Biochemist: How does an antibody grip a site that mixes greasy strand residues with lysines and arginines? Our target is a plant MADS-box domain-containing protein from Euphyllophyta.

Target sequence: MRGHSGTYASGTMVRRKIKIKRIENATTRQVTFSKRRGGLIKKAHDLSVLCDADVAVIIFSSKGKLFHFANPRI

Starting antibody Fv: VH: QVQLVQSGAEVKKPGSSVKVSCKASGGSFSINVIGWVRQAPGQGLEWVGSVIPLIGLTNYARKFQGRVTITADKSSNIAYMELTSLRFEDTAVYYCARAIQYIRGGVREVSFHGLDVWGQGTTVTVSS VL: QSALTQPPSASGSPGQSVTISCTGTYNENDEYGYFSWYQQHAGKVPKLMIFEDSKRPSGVPDRFSGSKSGNTASLTVSGLQAEDEADYYCSSYVTGTITVVFGGGTKLTVL

The predicted pose of the binder on its target:
């Protein structure tokens, strides 16, 4: 789940949740994977910088590809 | 410059085990994929399995499941392939190989099946 | 059992183009991920020629090109030269079993 946009309903910020289910169209699924992977890694990098955290992310795609991010200290 | 250097040739009896080593120098070992591929005399290439040394994650070809163990020692940059219950048909040259990798946008991308650096091969002969 | 089928041989004259096919036996595209191609000269270790369907590693000439349609990958060698005579293997990632398979190989002869 990425982002926190949603319908505001009360004194607590309530985001409209996108129903999470498998994307059946292969092209749309691949585009979504690439976009969401980028966002996840950006948040991991931001966490490592803003909070001086040691962060590593490893993502395995369904097409047989590994994506790896880690801050240099790891 | 990445190199993979494998242990020497082995002659084994049926029913025994063999453990082949693969030492990596240069490049990133821990975050890459090390694959093992064999080639019987006069035959094609056959994938045995692979390991991601950083996390010890392994995948094996179904025909070797239960007989093969692939490991990696990150501190020494050595991967190992152990094959047990050897049969005559296990006679082959066993290669280790490293998956191609590149950095794009600060992210390392590695392909399991794009093996761009190969060891010299280790001949394993199973004979009585 | 998933398998990659290649013709056992292919041939061409110098300067011509030759295409080697590699077809997966499953009917679902999600069963096979990216394809790779390897060249192997007699007595030598394999050399990666194509990865991720159509990408060339550094040092591989652009007369080697790869493509994929459905479960069929193709390697095209244009401007055929004598040194292209070798065995060629395709390989793919099998999504359902998280494994790698190789095709049986194609012996390319330069006439």
């Amino acid at each position: 789940m990425r982002g926190h946009s949603g319908t505001y309903a009360s004194g607590t910020m309530v985001r409209r949740k996108i129903k999470i289910k498998r994307i059946e169209n292969a092209t749309t699924r691949q585009v979504t994977f690439s976009k969401r992977r980028g966002g996840l890694i950006k948040k991991a990098h931001d966490l490592s910088v803003l909070c001086d955290a040691d962060v590593a992310v490893i993502i395995f795609s369904s097409k047989g590809k590994l994506f790896h991010f880690a801050n240099p200290r790891i | 410059q990445v190199q993979l250097v494998q242990s020497g040739a082995e002659v084994k009896k049926p029913g025994s085990s063999v453990k082949v080593s693969c030492k990596a120098s240069g490049g990133s070992f821990s975050i890459n994929v090390i694959g093992w591929v064999r080639q019987a005399p006069g035959q094609g290439l056959e994938w045995v399995g692979s390991v991601i040394p950083l996390i010890g994650l392994t995948n094996y070809a179904r025909k070797f499941q239960g007989r093969v163990t692939i490991t990696a020692d990150k501190s020494s940059n050595i991967a190992y392939m152990e094959l047990t219950s050897l049969r005559f048909e296990d006679t082959a040259v066993y290669y280790c190989a490293r998956a191609i990798q590149y950095i794009r946008g600060g992210v390392r991308e590695v392909s399991f099946h794009g093996l761009d650096v190969w060891g010299q091969g280790t001949t394993v002969t199973v004979s009585s | 059992q998933s398998a990659l089928t290649q013709p056992p041989s292919a041939s061409g004259s110098p300067g011509q183009s030759v295409t080697i096919s590699c077809t997966g036996t499953y009917n679902e595209n999600d069963e096979y991920g990216y394809f790779s191609w390897y060249q192997q000269h007699a007595g030598k270790v394999p050399k990666l020629m194509i990865f991720e369907d159509s990408k060339r590693p550094s040092g591989v000439p652009d007369r080697f090109s790869g493509s994929k349609s459905g479960n069929t990958a193709s390697l095209t060698v244009s401007g055929l030269q004598a040194e292209d005579e070798a065995d060629y293997y395709c390989s793919s990632y099998v999504t359902g079993t998280i494994t790698v398979v190789f095709g049986g190989g194609t012996k390319l002869t330069v006439l």

Structural biologist: It has to cover nonpolar surface while accommodating positive charge and backbone polar groups. The structures here are computed, so every binding effect is a prediction rather than a measurement. H: and L: mark the antibody's heavy and light chains, each numbered sequentially; target residues have no prefix.

Biochemist: In CDR-H3, H:R108 makes a backbone hydrogen bond with H68, while H:F112 makes one with G64 and covers F60 and L66. Does H:R108→F + H:F112→R enhance predicted binding?

Structural biologist: No, it reduces predicted binding, and no reliable pose emerges. Putting charge against F60 and L66 may be costly, but either change could be responsible. The starting design remains the parent, our best so far.

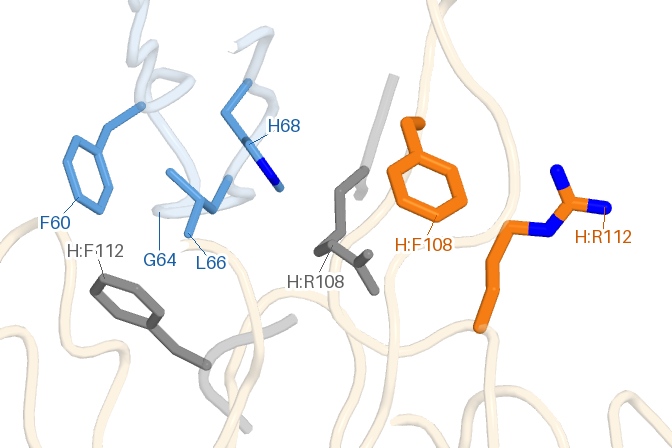
H:R108→F + H:F112→R near F60, G64, L66 and H68, with old side chains gray, new ones orange and target residues blue. Here and below, any dashes link polar atoms that lie close in one sampled model; a bond that most other predictions lack is treated as absent in the text.

Biochemist: H:I31 in CDR-H1 touches H68; L:Y34 in CDR-L1 lies against K63, their backbones hydrogen-bonded. Does H:I31→N + L:Y34→W cost any predicted binding?

Structural biologist: Yes, modelled binding weakens. The pose is uncertain, so contacts cannot explain why.

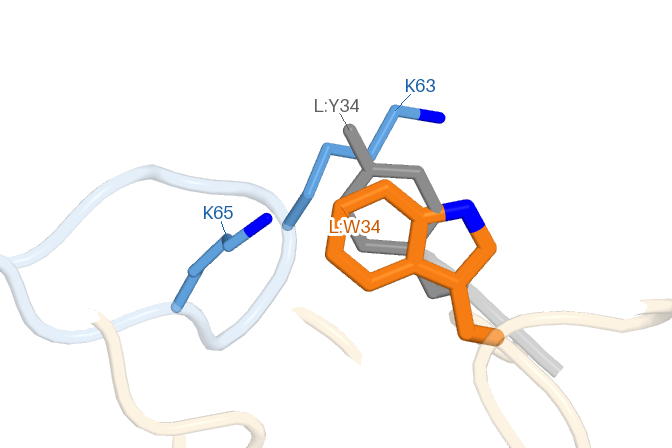
L:Y34→W beside K63 and K65.

Biochemist: H:E109 rests against K65 and F67, forming a salt bridge with the lysine. How does H:E109→T fare against the parent?

Structural biologist: It is predicted to fare worse, without a dependable pose. Short, neutral threonine cannot keep that salt bridge, which probably matters.

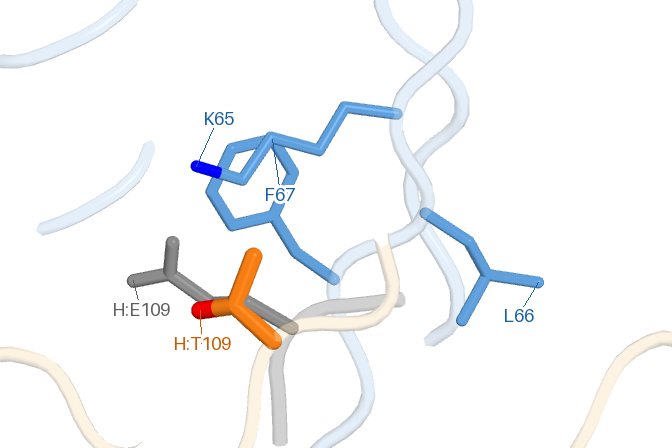
H:E109→T overlaid on the parent's pose near K65, L66 and F67.

Biochemist: H:F112 covers F60 and L66, and L:Y93 in CDR-L3 spans S62, K63 and G64. Assume H:F112→L + L:Y93→L. Is binding predicted to drop?

Structural biologist: No, it's predicted to rise, and this becomes the parent. H:L112 keeps the G64 backbone bond and contacts G64, K65 and L66; L:L93 touches G64; L:G96 gains a backbone bond to S62. Smaller side chains may let the loops settle closer, though neither change is isolated.

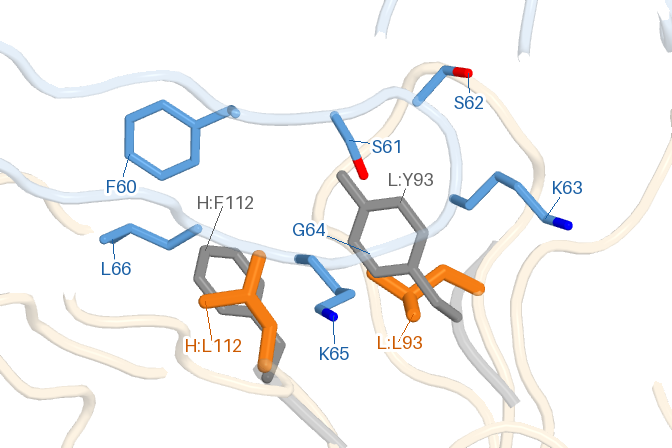
H:F112→L + L:Y93→L along the stretch from F60 to L66.

Biochemist: H:L57 in CDR-H2 leans on F60. Is H:L57→K expected to enhance or reduce affinity?

Structural biologist: Neither is expected, so the parent stays. Lysine still touches F60, plausibly through its hydrocarbon stem, while the bond from L:G96 to S62 disappears.

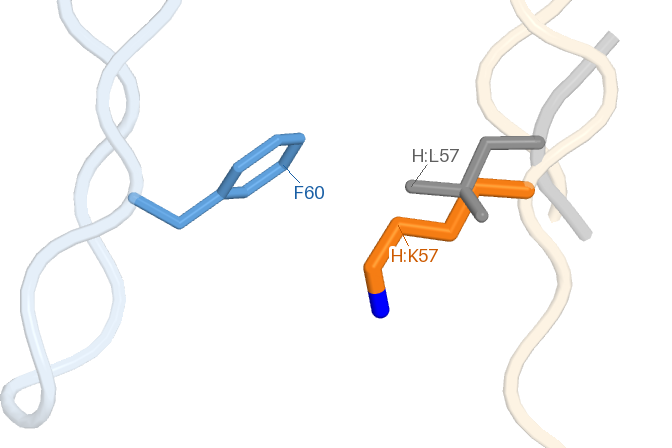
H:L57→K beside F60.

Biochemist: L:G33 in CDR-L1 grazes K63. Rank L:G33→S against the parent: which is predicted to bind more strongly?

Structural biologist: The prediction favors the parent. Serine brushes S62 and K63, but L:T95 loses its S62 contact. This loop may need glycine's small size or flexibility.

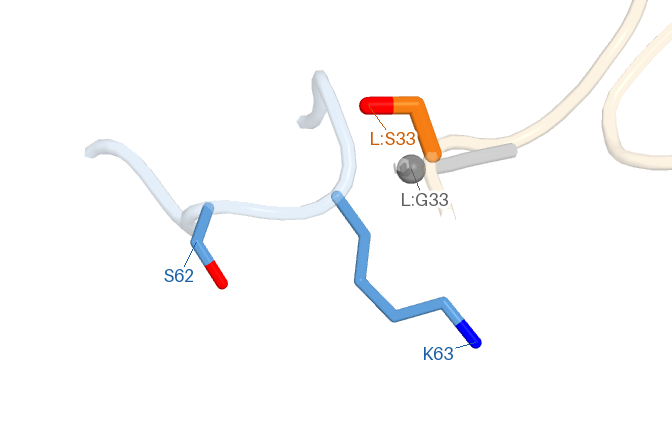
L:G33→S near S62 and K63.

Biochemist: H:V107 nestles against I41 and F67, and L:V94 skims S62. Does H:V107→L + L:V94→Y enhance modelled binding?

Structural biologist: No, it greatly reduces modelled binding and leaves the pose unresolved. Extra bulk at either position could be the cause.

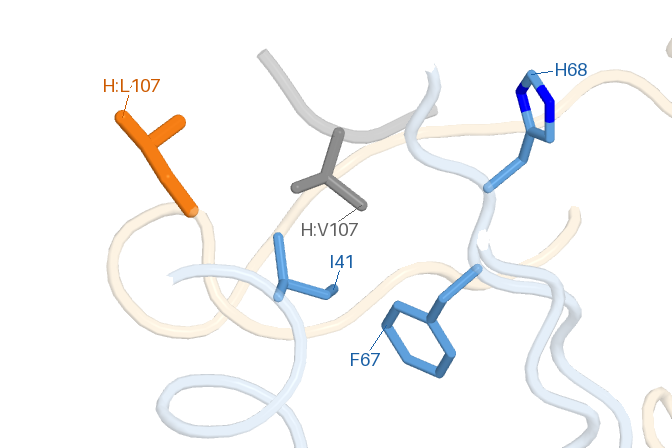
H:V107→L overlaid on the parent's pose near I41, F67 and H68.

Biochemist: H:Y102 in CDR-H3 hydrogen-bonds to K65. Does H:Y102→A cost any predicted binding?

Structural biologist: No, predicted binding roughly holds, and we keep the parent. Alanine makes no lasting target contact, suggesting that the hydrogen bond adds little.

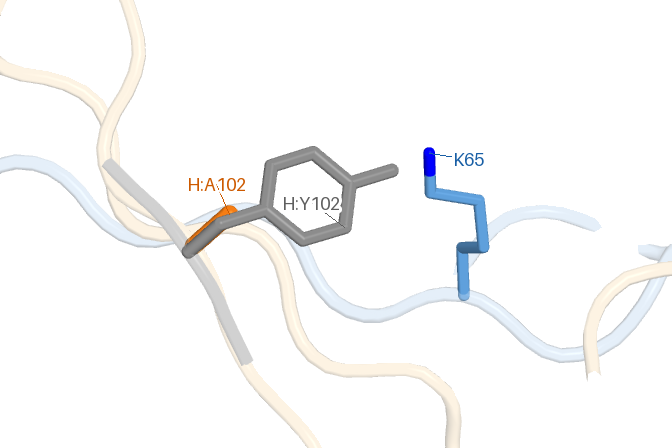
H:Y102→A beside K65.

Biochemist: L:Y34 now lies against K63 and K65, with its backbone bond to K63. How does L:Y34→W fare alone?

Structural biologist: It fares worse in the prediction. Tryptophan keeps those interactions and L:I98 gains contact with F60, so the contacts don't explain the decline.

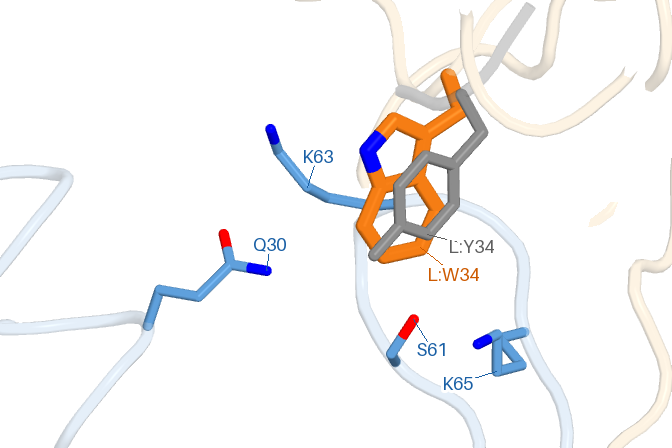
L:Y34→W with Q30, S61, K63 and K65.

Biochemist: Assume H:V107→M, replacing the valine against I41 and F67. Is binding predicted to drop?

Structural biologist: Yes, it's predicted to drop. Methionine keeps both contacts and reaches R37, but H:I55 loses I58. A longer side chain may displace packing elsewhere, making compact valine the better fit.

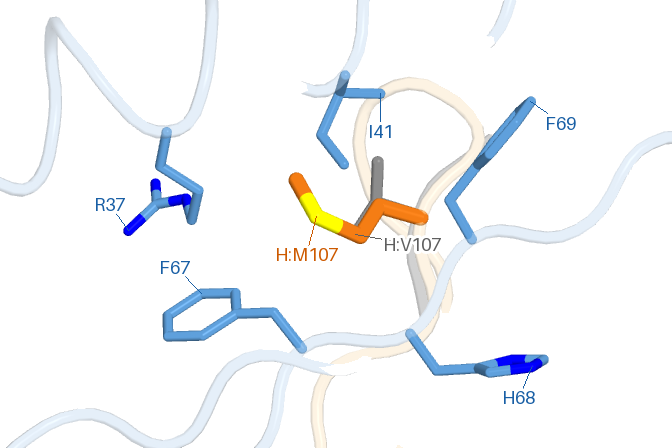
H:V107→M among R37, I41, F67, H68 and F69.

Biochemist: H:R108 pairs with the H68 backbone, and H:S111 just reaches G64. Is H:R108→K + H:S111→A expected to enhance or reduce affinity?

Structural biologist: It's expected to reduce it sharply, with no trustworthy pose. Lysine preserves the charge, so perhaps arginine's guanidinium or serine's hydroxyl supports the loop's shape.

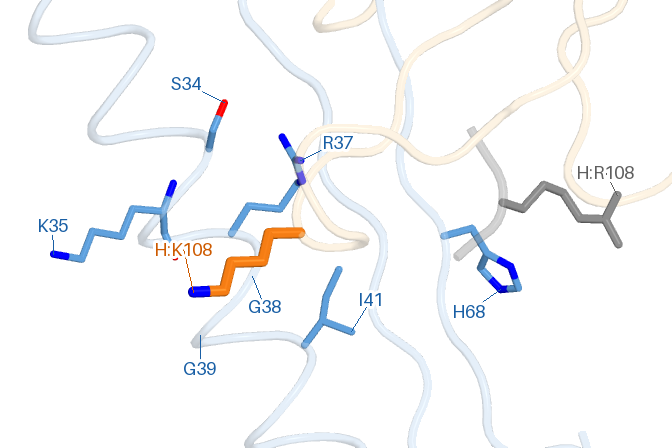
H:R108→K overlaid on the parent's pose near R37, I41 and H68.

Biochemist: H:V110 meets L66 through packing and a backbone bond; H:H113 has no persistent target contact. Which has stronger predicted binding, H:V110→I + H:H113→D or the parent?

Structural biologist: The variant is predicted stronger and becomes the parent. Isoleucine keeps both interactions, aspartate makes no steady contact, and L:G96 loses its S62 bond. Fuller packing or longer-range attraction to this basic target could help, but the contacts don't settle which.

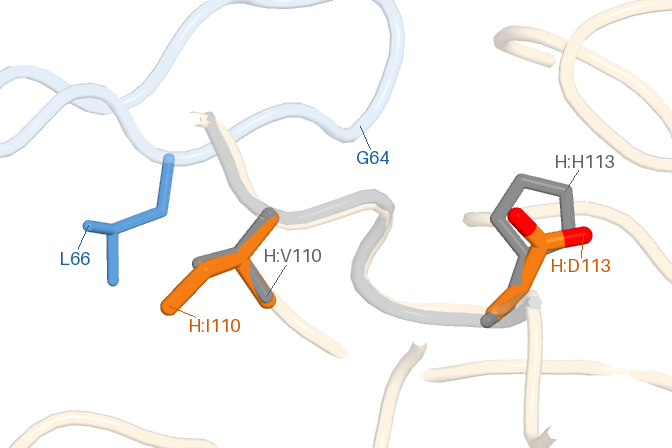
H:V110→I + H:H113→D with G64 and L66.

Biochemist: H:R108 bonds to the H68 backbone, and L:L93 touches G64. Does H:R108→S + L:L93→G enhance computed binding?

Structural biologist: No, it reduces computed binding. Serine keeps the bond and H:I31 gains contact with H68, but glycine loses G64 and H:E109 no longer packs against K65. The lost packing may outweigh the gain.

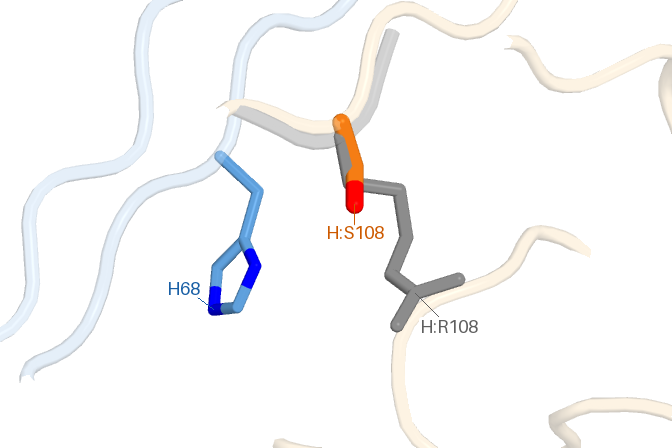
H:R108→S beside H68.

Biochemist: H:Y102→F removes the hydroxyl from the tyrosine that bonds to K65. Is there a predicted cost?

Structural biologist: No, predicted binding stays about level, and the parent is retained. Phenylalanine has no stable target contact, and H:I52 loses L66. As with alanine, the hydrogen bond seems dispensable.

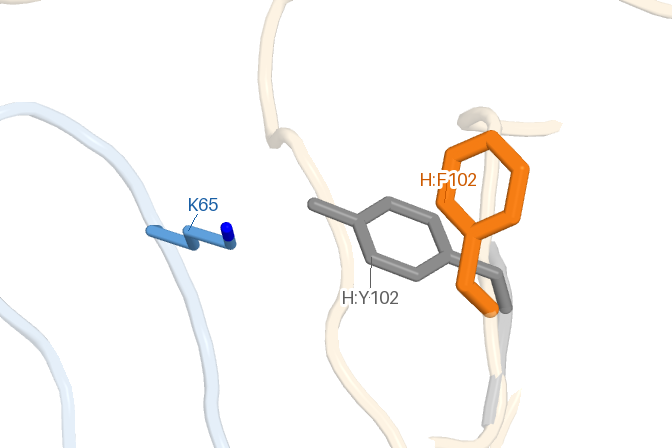
H:Y102→F beside K65.

Biochemist: H:L54 in CDR-H2 now rests on H68, the backbone partner of H:R108. How does H:L54→I + H:R108→W fare?

Structural biologist: It's predicted to fare worse. Tryptophan keeps the backbone bond and, along with H:I31, packs against H68, while isoleucine only grazes I58 and H68. Looser CDR-H2 packing or losing arginine could be responsible.

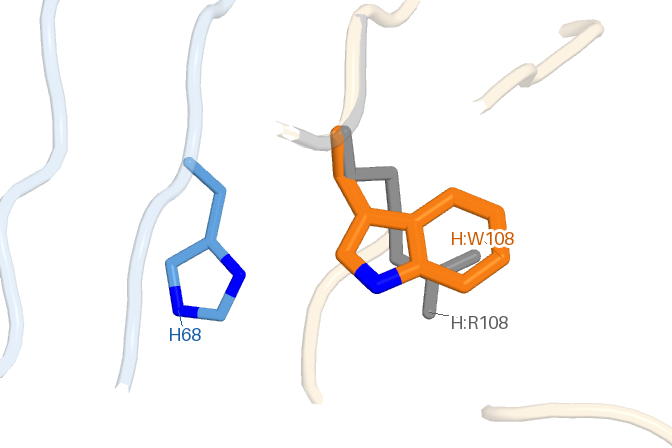
H:R108→W beside H68.

Biochemist: H:L57 contacts F60, and H:S111 brushes G64 and K65. Assume H:L57→P + H:S111→H. Is binding predicted to drop?

Structural biologist: Yes, a drop is predicted. Proline leaves F60, and H:L54 leaves H68. Histidine presses against K65, which loses its hydrogen bond with H:Y102 and packing with H:E109. Histidine may crowd that lysine, or proline may distort CDR-H2.

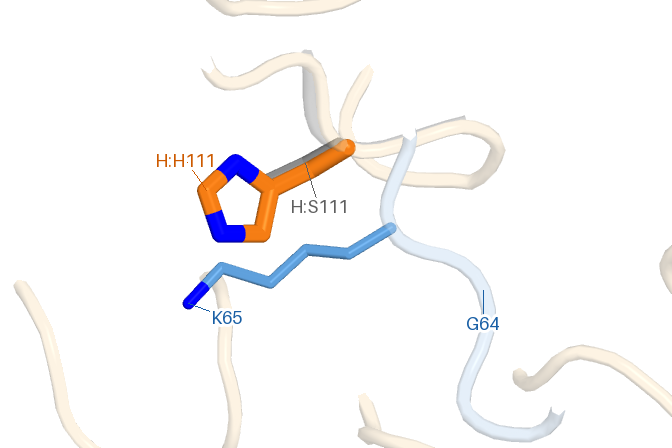
H:S111→H near G64 and K65.

Biochemist: L:G33 lightly touches S62 and K63, while L:T95 in CDR-L3 sits against S62. Is L:G33→E + L:T95→L expected to enhance or reduce affinity?

Structural biologist: A large reduction is expected, and no clear pose emerges. That fits the earlier hint that glycine is preferred, though leucine may contribute.

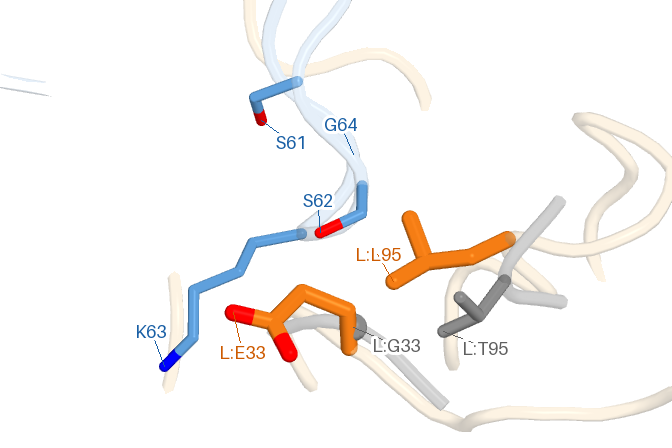
L:G33→E + L:T95→L overlaid on the parent's pose near S61 through G64.

Biochemist: Rank L:T95→P, replacing that threonine against S62. Is the variant or the parent predicted to bind more strongly?

Structural biologist: The variant is predicted stronger and is carried forward. Proline makes no sustained target contact and H:I52 loses L66, but L:E31 gains a salt bridge with R29. Proline may restrain CDR-L3 in a shape that helps position neighboring CDR-L1.

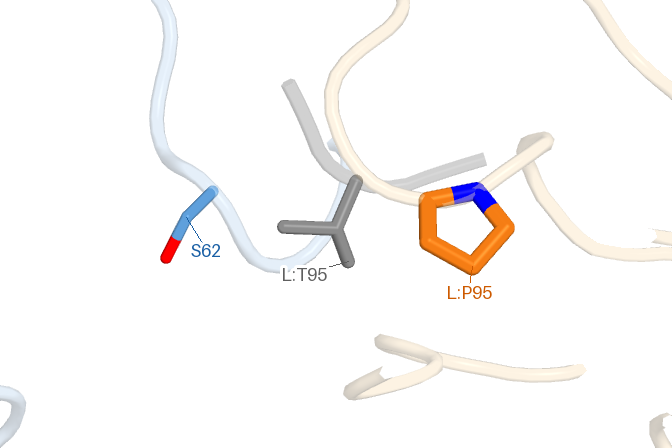
L:T95→P beside S62.

Biochemist: Which design is best overall?

Structural biologist: The one carrying H:V110→I + H:F112→L + H:H113→D + L:Y93→L + L:T95→P. It is predicted to bind far better than the start, with a confidently modelled interface.

Final sequence: VH: QVQLVQSGAEVKKPGSSVKVSCKASGGSFSINVIGWVRQAPGQGLEWVGSVIPLIGLTNYARKFQGRVTITADKSSNIAYMELTSLRFEDTAVYYCARAIQYIRGGVREISLDGLDVWGQGTTVTVSS VL: QSALTQPPSASGSPGQSVTISCTGTYNENDEYGYFSWYQQHAGKVPKLMIFEDSKRPSGVPDRFSGSKSGNTASLTVSGLQAEDEADYYCSSLVPGTITVVFGGGTKLTVL

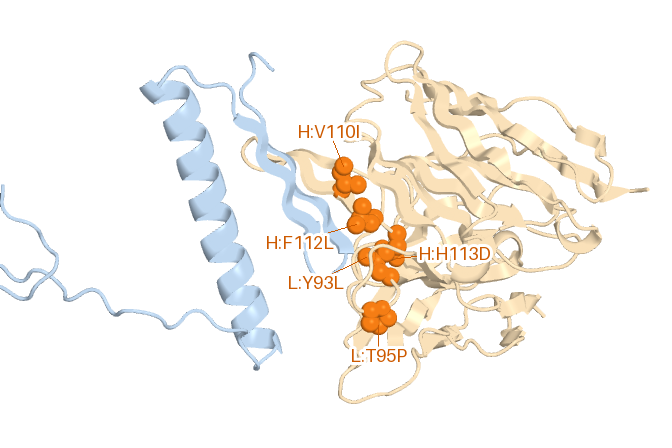
The final complex, with target pale blue, binder pale orange and side chains that differ from the start as orange spheres.

Biochemist: So what does this target want from a binder?

Structural biologist: The predictions favor a CDR-H3 that pairs backbone to backbone with the target strand, through H:R108 to H68, H:I110 to L66 and H:L112 to G64, with L:Y34 adding K63. Around those bonds they favor aliphatic packing: compact H:V107 against I41 and F67, H:I110 and H:L112 over L66, L:L93 at G64, and CDR-H2 across I58, F60 and H68.

Carboxylates suit the basic residues, with H:E109 and L:E52 at K65 and L:E31 at R29. L:G33 and L:P95 are favored, probably for loop shape, whereas H:Y102 tolerates alanine or phenylalanine and H:L57 tolerates lysine.

The predictions argue against removing the H:E109 carboxylate or enlarging H:V107, L:G33 or L:Y34, even when new contacts appear. Keeping H:R108 and H:S111 also looks prudent, though that evidence comes only from paired changes.